The surface this binder covers is a stretch of β-strands and neighbouring loops on a bacterial SMODS domain-containing nucleotidyltransferase. Every structure and binding outcome here is computed, not measured.

Target sequence: MSKRYGRITKALNQYFYNLDSKTANSLQVGSYGRFTGIRGISDLDMLYFLPATAWPRFRDRQSYLLQVVKTEIKKTFKNTDIRGDGQVVVVKFKNQEVEVVPVFSNEDGTFTYPDT

The starting design, a 76-residue minibinder that the modelling cannot place reliably on the target: MPEPKEVLTKIVIGRDKDGIPSVRVDIEELEENGEWRVAIGAKQNLNAQQVPLAEPIAELVARILLRKYERYVASQ

Structure prediction before any mutation:
């Protein structure tokens, strides 16, 4: 797992869980296939699982959720272009883009995510 | 104008060749020769806490891949 994924995870864990962890609550998703490495299409993605207690703050406020996630990642990567894009936060490193997909863990073991 | 390709999403949950619990998701296109070919895919190993969540995790991975596939098609 690259240092960049760990630093993103730690920033979000600090904010949402008050937790010093580079690995908890996230899942790295690497893709393969015919169009990997295409400019403007991320080869790498990350799921981030928010605490259920955050749901009342963000329900029906998907743009606000993405802005909060962007803001917290930006605290660690101050000189990196970070933007919300529909359902994800895109972190644009020099030679790599990471798409961060925030999802909520429901009490019944399912997940809720910003886009349906 | 180009013909849309037939697409299939294939999800495999289970142990891989090394015995590690995993999820594999492939989005396949039907080629002119009648064979399915992976356009984009992902494999994700699962830790012990994630194994009971394999199905919902696979669904999230599939949504990520479909988003990427649709962006690729739109960029053509």
């Amino acid at each position: 797992m690259s240092k960049r994924y760990g630093r993103i995870t730690k920033a979000l864990n600090q904010y949402f869980y008050n937790l010093d962890s580079k690995t908890a609550n996230s899942l790295q998703v690497g893709s393969y296939g015919r169009f990997t490495g295409i400019r403007g299409i991320s080869d790498l993605d990350m799921l981030y699982f928010l605490p259920a207690t955050a749901w009342p703050r963000f329900r029906d406020r998907q743009s606000y959720l993405l802005q909060v996630v962007k803001t917290e990642i930006k605290k660690t990567f101050k000189n990196t272009d970070i933007r919300g894009d529909g359902q994800v936060v895109v972190v644009k490193f020099k030679n790599q883009e990471v798409e961060v997909v925030p999802v909520f863990s429901n009490e019944d073991g399912t997940f809720t995510y910003p886009d349906t | 104008m180009p013909e849309p390709k037939e697409v299939l999403t294939k999800i495999v949950i289970g142990r891989d060749k090394d015995g590690i619990p995993s999820v594999r998701v492939d989005i396949e296109e039907l080629e002119e020769n009648g064979e399915w070919r992976v356009a984009i895919g992902a494999k994700q190993n699962l830790n012990a806490q994630q194994v009971p969540l394999a199905e919902p995790i696979a669904e999230l991975v599939a949504r990520i891949l479909l988003r990427k596939y649709e962006r690729y098609v739109a960029s053509q």

In the Ile57Leu mutant, the predicted interaction with the target is strengthened. The binder now settles into a defined position, with Leu57, on its helix, against the target's Leu27, Phe49 and Phe111. Leucine branches farther from the backbone than isoleucine, which probably suits both the helix and this hydrophobic patch. This mutant becomes the incumbent.

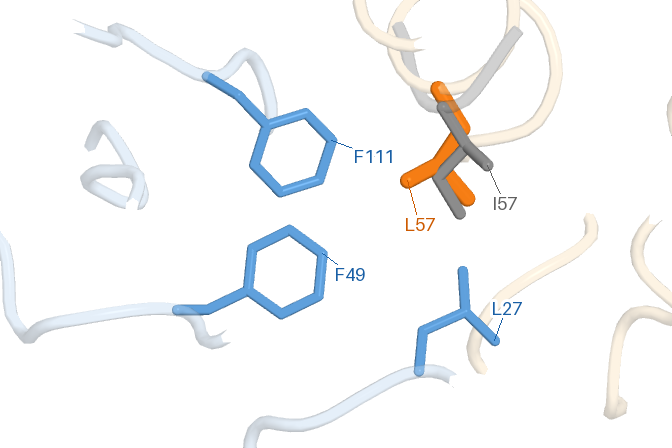
Ile57Leu beside the target's Leu27, Phe49 and Phe111, with the old side chain in gray, the new one in orange and target residues in blue. Dashes in these pictures mark polar contacts in a single prediction; only those that persist from model to model count as bonds in the text.

The binder with Tyr72Lys is expected to bind less avidly than the incumbent. Tyr72, on the helix, rests against the target's Phe35, Ile38 and Ile41; with lysine, the docking becomes uncertain. A flexible, charged chain is presumably a poor substitute for a ring among these nonpolar residues. Tyrosine stays.

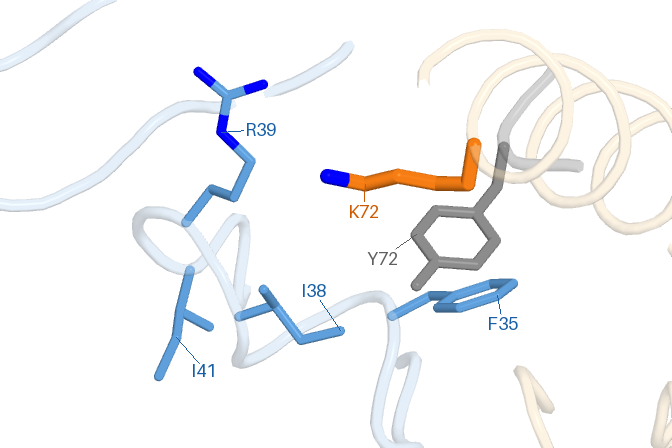
Tyr72Lys with the target's Phe35, Ile38, Arg39 and Ile41.

In silico, Leu60Val should lower affinity. The helical Leu60 lies against the target's Val103, Phe111 and Tyr113, and the mutant has no dependable placement. Valine is hydrophobic too, but may be too short to fill this space, so it is not kept.

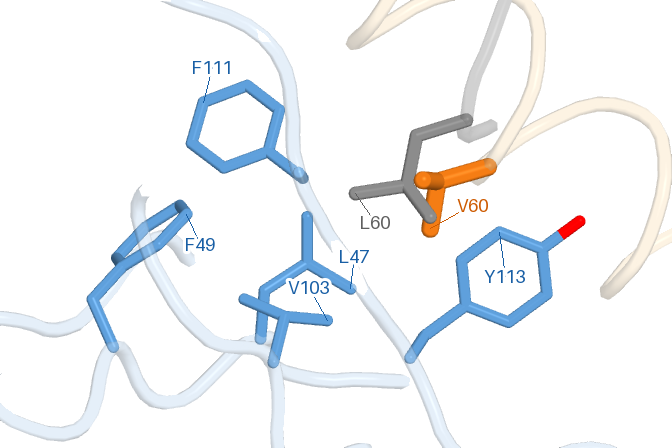
Leu60Val among the target's Val103, Phe111 and Tyr113.

Next comes Arg63Lys, which leaves predicted binding about the same. Arg63, on the helix, leans on the target's Tyr113. Lysine only grazes that ring, but the binder's Arg67 gains contact with it, perhaps compensating. The incumbent stands.

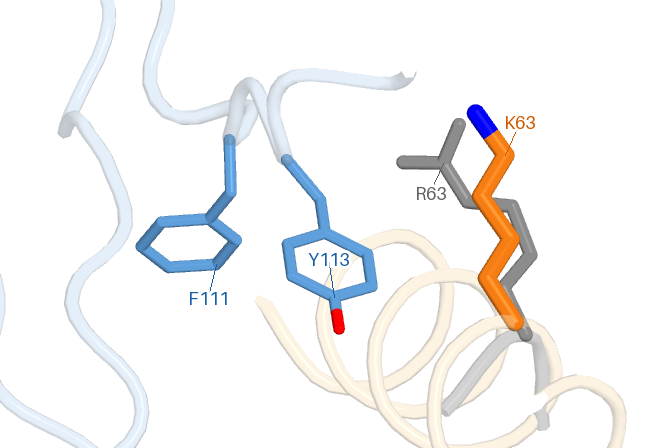
Arg63Lys near the target's Phe111 and Tyr113.

A quick look at Leu57Met: it seems to hurt modelled binding. The fit against the target's Leu27, Phe49 and Phe111 gives way to an unresolved arrangement. Since isoleucine also does worse, the patch appears to select for leucine's shape as well as its hydrophobicity. Leucine is retained.

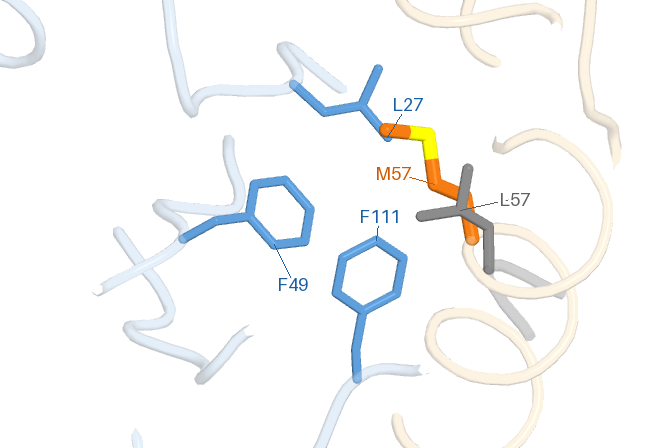
Leu57Met beside the target's Leu27, Phe49 and Phe111.

After Val38Ile + Arg67Met + Arg71Tyr, predicted binding remains comparable. On the binder's third strand, Ile38 keeps contact with the target's Tyr32 and adds a backbone hydrogen bond to its Arg34. On the helix, Met67 still meets the target's Gln87 but loses arginine's hydrogen bond to it and the salt bridge to Asp115. Tyr71 gives up a salt bridge to the target's Asp85 and just brushes Ile41. Gains may offset losses, or these bridges may be worth little. None of the replacements is kept.

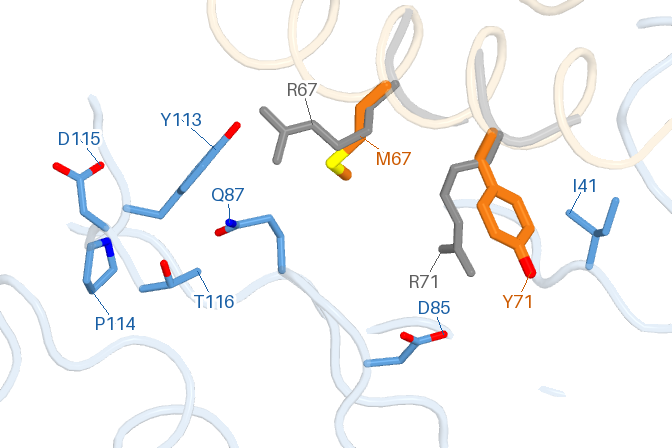
Arg67Met + Arg71Tyr with the target's Ile41, Asp85, Gln87 and Asp115.

In the Ile40Leu mutant, the computed interaction is preserved. This third-strand side chain shifts from the target's Thr36 to Phe35, while the binder's Val38 gains a backbone hydrogen bond with the target's Arg34. The loop seems to accommodate either isomer, and isoleucine stays.

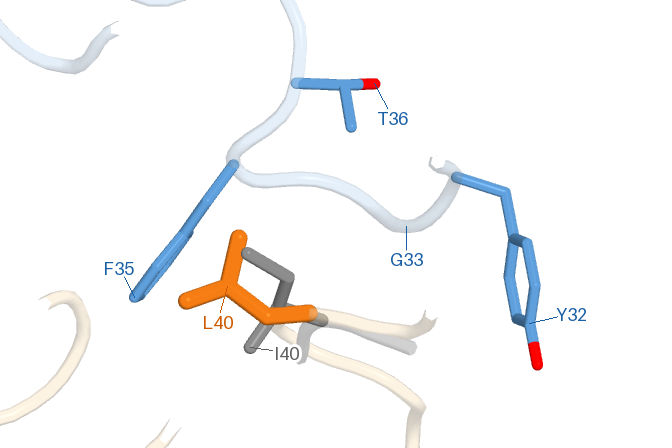
Ile40Leu near the target's Phe35 and Thr36.

The binder with Asp26Ile + Arg37Tyr + Ile40Thr is predicted to bind less avidly than the incumbent. Asp26, on the second strand, touches and hydrogen-bonds to the target's Tyr32. On the third strand, Arg37 lies against the target's like-charged Arg34, and Ile40 against its Thr36. The mutant cannot be positioned with certainty, and no single replacement can be blamed. All are dropped.

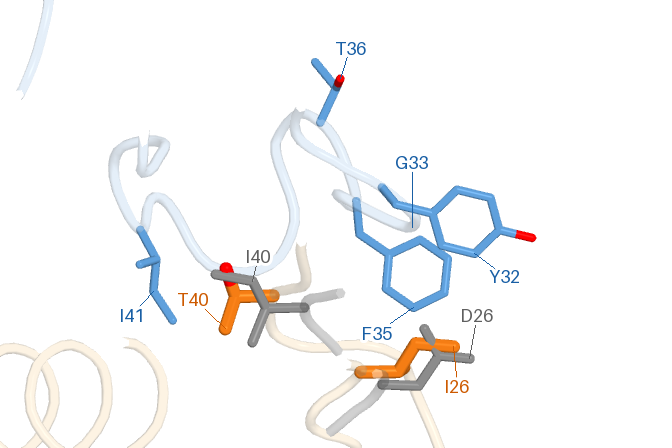
Ile40Thr + Asp26Ile with the target's Tyr32, Phe35 and Thr36.

In silico, Leu60Arg should lower affinity sharply. Leucine's seat on the target's Val103, Phe111 and Tyr113 is replaced by no clear binding mode. Forcing a long, charged side chain into this nonpolar site is probably costly, and the incumbent holds.

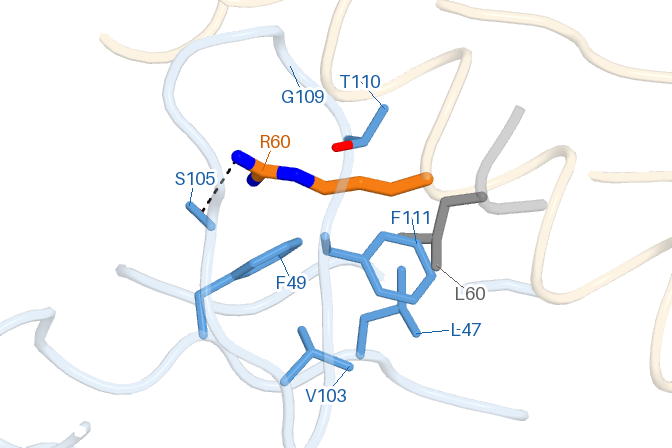
Leu60Arg among the target's Leu47, Phe49, Val103 and Phe111.

Now consider Ser22Val + Arg24Glu + Glu28Gln, which makes little difference to predicted binding. All lie on the binder's second strand, where positions 22 and 28 make no lasting target contact before or after. Glu24 keeps arginine's contact with the target's Tyr32 and adds a hydrogen bond to it, while the binder's Leu57 loses touch with the target's Leu27. Position 24 seems to tolerate either charge in this combination, which is not adopted.

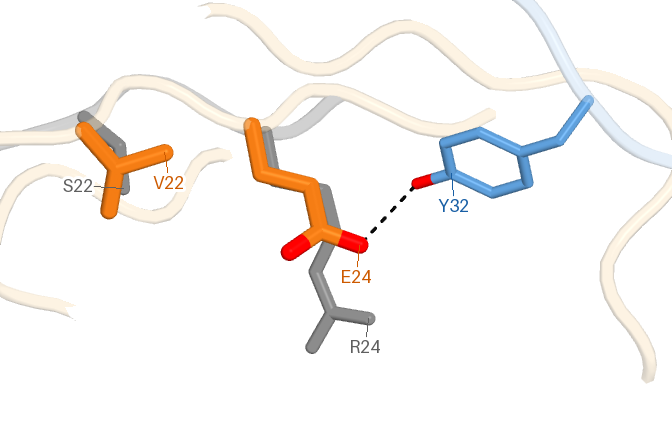
Arg24Glu + Ser22Val with the target's Tyr32.

A quick look at Pro56Leu: it seems to hurt modelled binding badly. Pro56, early in the helix, sits against the target's Phe111, and with leucine the placement becomes doubtful. Proline's compact ring may both suit the tight space and help set the start of the helix. It stays.

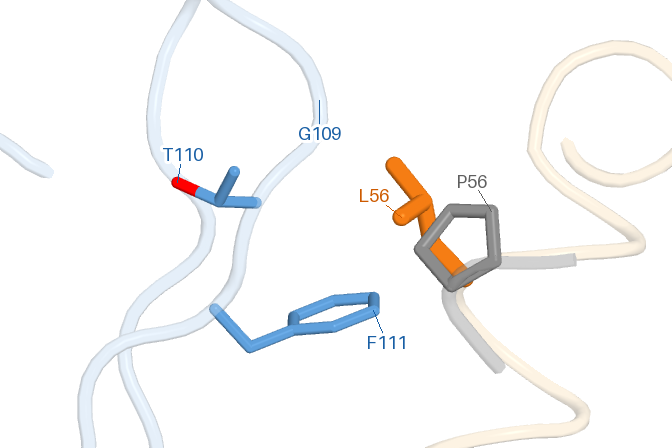
Pro56Leu beside the target's Gly109, Thr110 and Phe111.

After Asp26Asn, predicted binding deteriorates. Aspartate contacts and hydrogen-bonds to the target's Tyr32, whereas the mutant finds no settled position. Asparagine is similar in size and can also form hydrogen bonds, so the contacts do not explain the loss. The replacement is discarded.

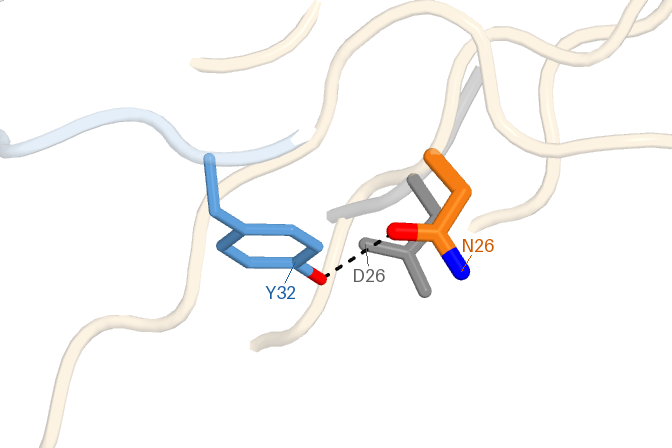
Asp26Asn next to the target's Tyr32.

In the Ala42Gln mutant, the computed interaction is weakened. Ala42, on the third strand, skims the target's loop from Val29 to Tyr32, and the mutant does not dock convincingly. There is probably too little room for glutamine so close to that loop. Alanine remains.

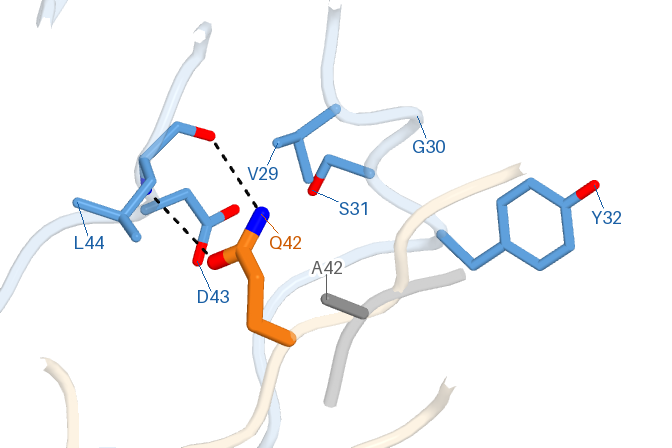
Ala42Gln with the target's Val29, Gly30, Ser31 and Tyr32.

The binder with Arg37Pro is expected to bind far less avidly than the incumbent. The replacement removes a like-charge pairing with the target's Arg34, yet leaves the complex ill-defined. Proline lacks a backbone NH and likely distorts the third strand, outweighing any electrostatic relief. Arginine is retained.

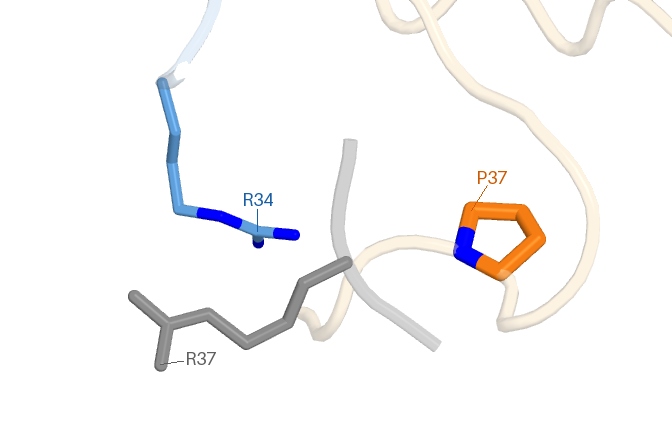
Arg37Pro, laid onto the earlier design's pose, near the target's Arg34.

In silico, Gln44Val should raise affinity. Both side chains meet the target's Leu27 and Val29, but valine is nonpolar and favors strands, which plausibly suits this spot on the third strand. Elsewhere, the binder's Ile40 reaches the target's Ile41, Tyr72 reaches its Gly40, and Lys68 hydrogen-bonds to its Ser42. The binder's Leu53 leaves the target's Gly109, and Arg67 loses its hydrogen bond to the target's Gln87. This mutant becomes the incumbent.

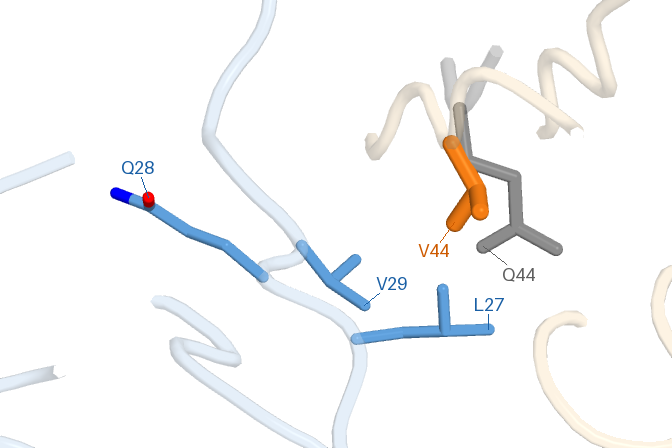
Gln44Val beside the target's Leu27, Gln28 and Val29.

Turn to Val23Phe + Asp26Ser + Arg67Lys, which greatly helps predicted binding. On the second strand, position 23 has no persistent target contact either way, and Ser26 touches the target's Tyr32 as aspartate did. Lys67 stays against the target's Gln87 but gives up the salt bridge to Asp115. The binder's Arg24 gains a hydrogen bond to the backbone of the target's Tyr32, while Val38 gains contact with its Thr36 and a backbone hydrogen bond to its Gly37. The strands may be seated better against this loop, though no individual replacement can take the credit. All are carried into the new incumbent.

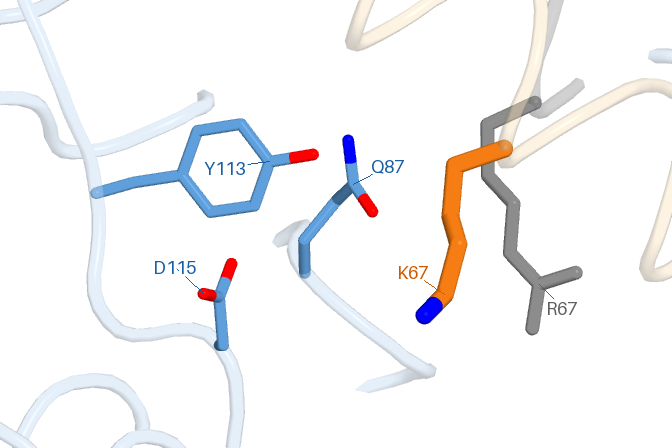
Arg67Lys with the target's Gln87, Tyr113 and Asp115.

A quick look at Leu60Glu: it seems to hurt modelled binding severely. Glutamate still touches the target's Phe111 and Tyr113, even hydrogen-bonding to the latter, but loses Val103. The binder's Pro56 leaves the target's Phe111, and Arg63 loses its hydrogen bond to the target's Thr112 and its salt bridge to Asp115. A new contact between the binder's Ile64 and the target's Leu47 does not make up for this. As with arginine, a charge appears unwelcome here, and leucine stays.

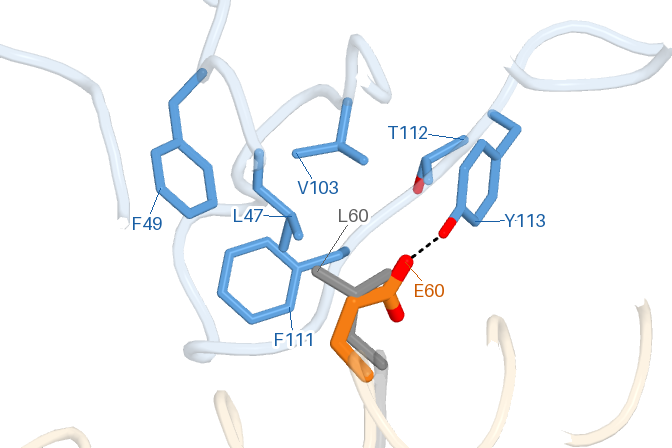
Leu60Glu among the target's Val103, Phe111, Thr112 and Tyr113.

The best design overall carries Val23Phe + Asp26Ser + Gln44Val + Ile57Leu + Arg67Lys. It has a well-defined modelled interface and is predicted to bind far better than the starting design.

Final sequence: MPEPKEVLTKIVIGRDKDGIPSFRVSIEELEENGEWRVAIGAKVNLNAQQVPLAEPLAELVARILLKKYERYVASQ

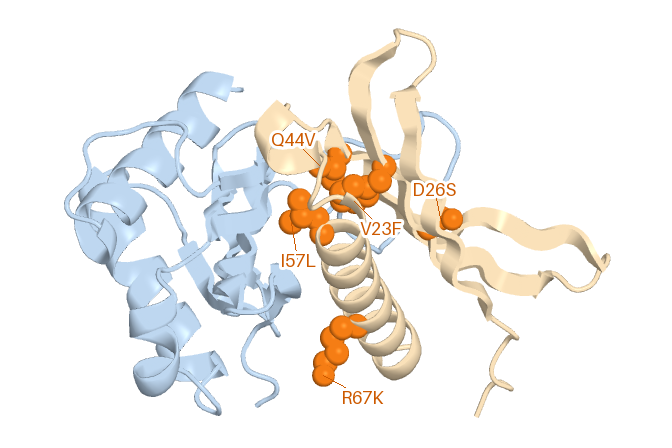
The final complex, with the target in pale blue, the binder in pale orange and side chains that differ from the start as orange spheres.

For this target, the predictions favor a helix that lays closely fitting nonpolar side chains on the strands: the binder's Pro56, Leu57 and Leu60 against the target's Leu27, Phe49, Val103, Phe111 and Tyr113. Farther along, they favor Tyr72 over lysine against the target's Ile38 and Ile41. The binder's Arg63, Lys68 and Arg71 pair with the target's Asp115, Glu99 and Asp85 respectively, although positions 63, 67 and 71 tolerate some change and Lys68 is untested.

On the binder's third strand, the predictions favor nonpolar Val44 against the target's Leu27 and Val29, a small residue at 42, and isoleucine or leucine at 40. They also favor an undistorted backbone, through which the binder's Val38, Ala39 and Lys43 hydrogen-bond to the target's Gly37, Ile38 and Gly30. Serine at 26, beside the target's Tyr32, is supported only in combination. The choices they disfavor are charge or a shorter side chain at 60, isoleucine or methionine at 57, leucine at 56, glutamine at 42, proline at 37 and asparagine at 26.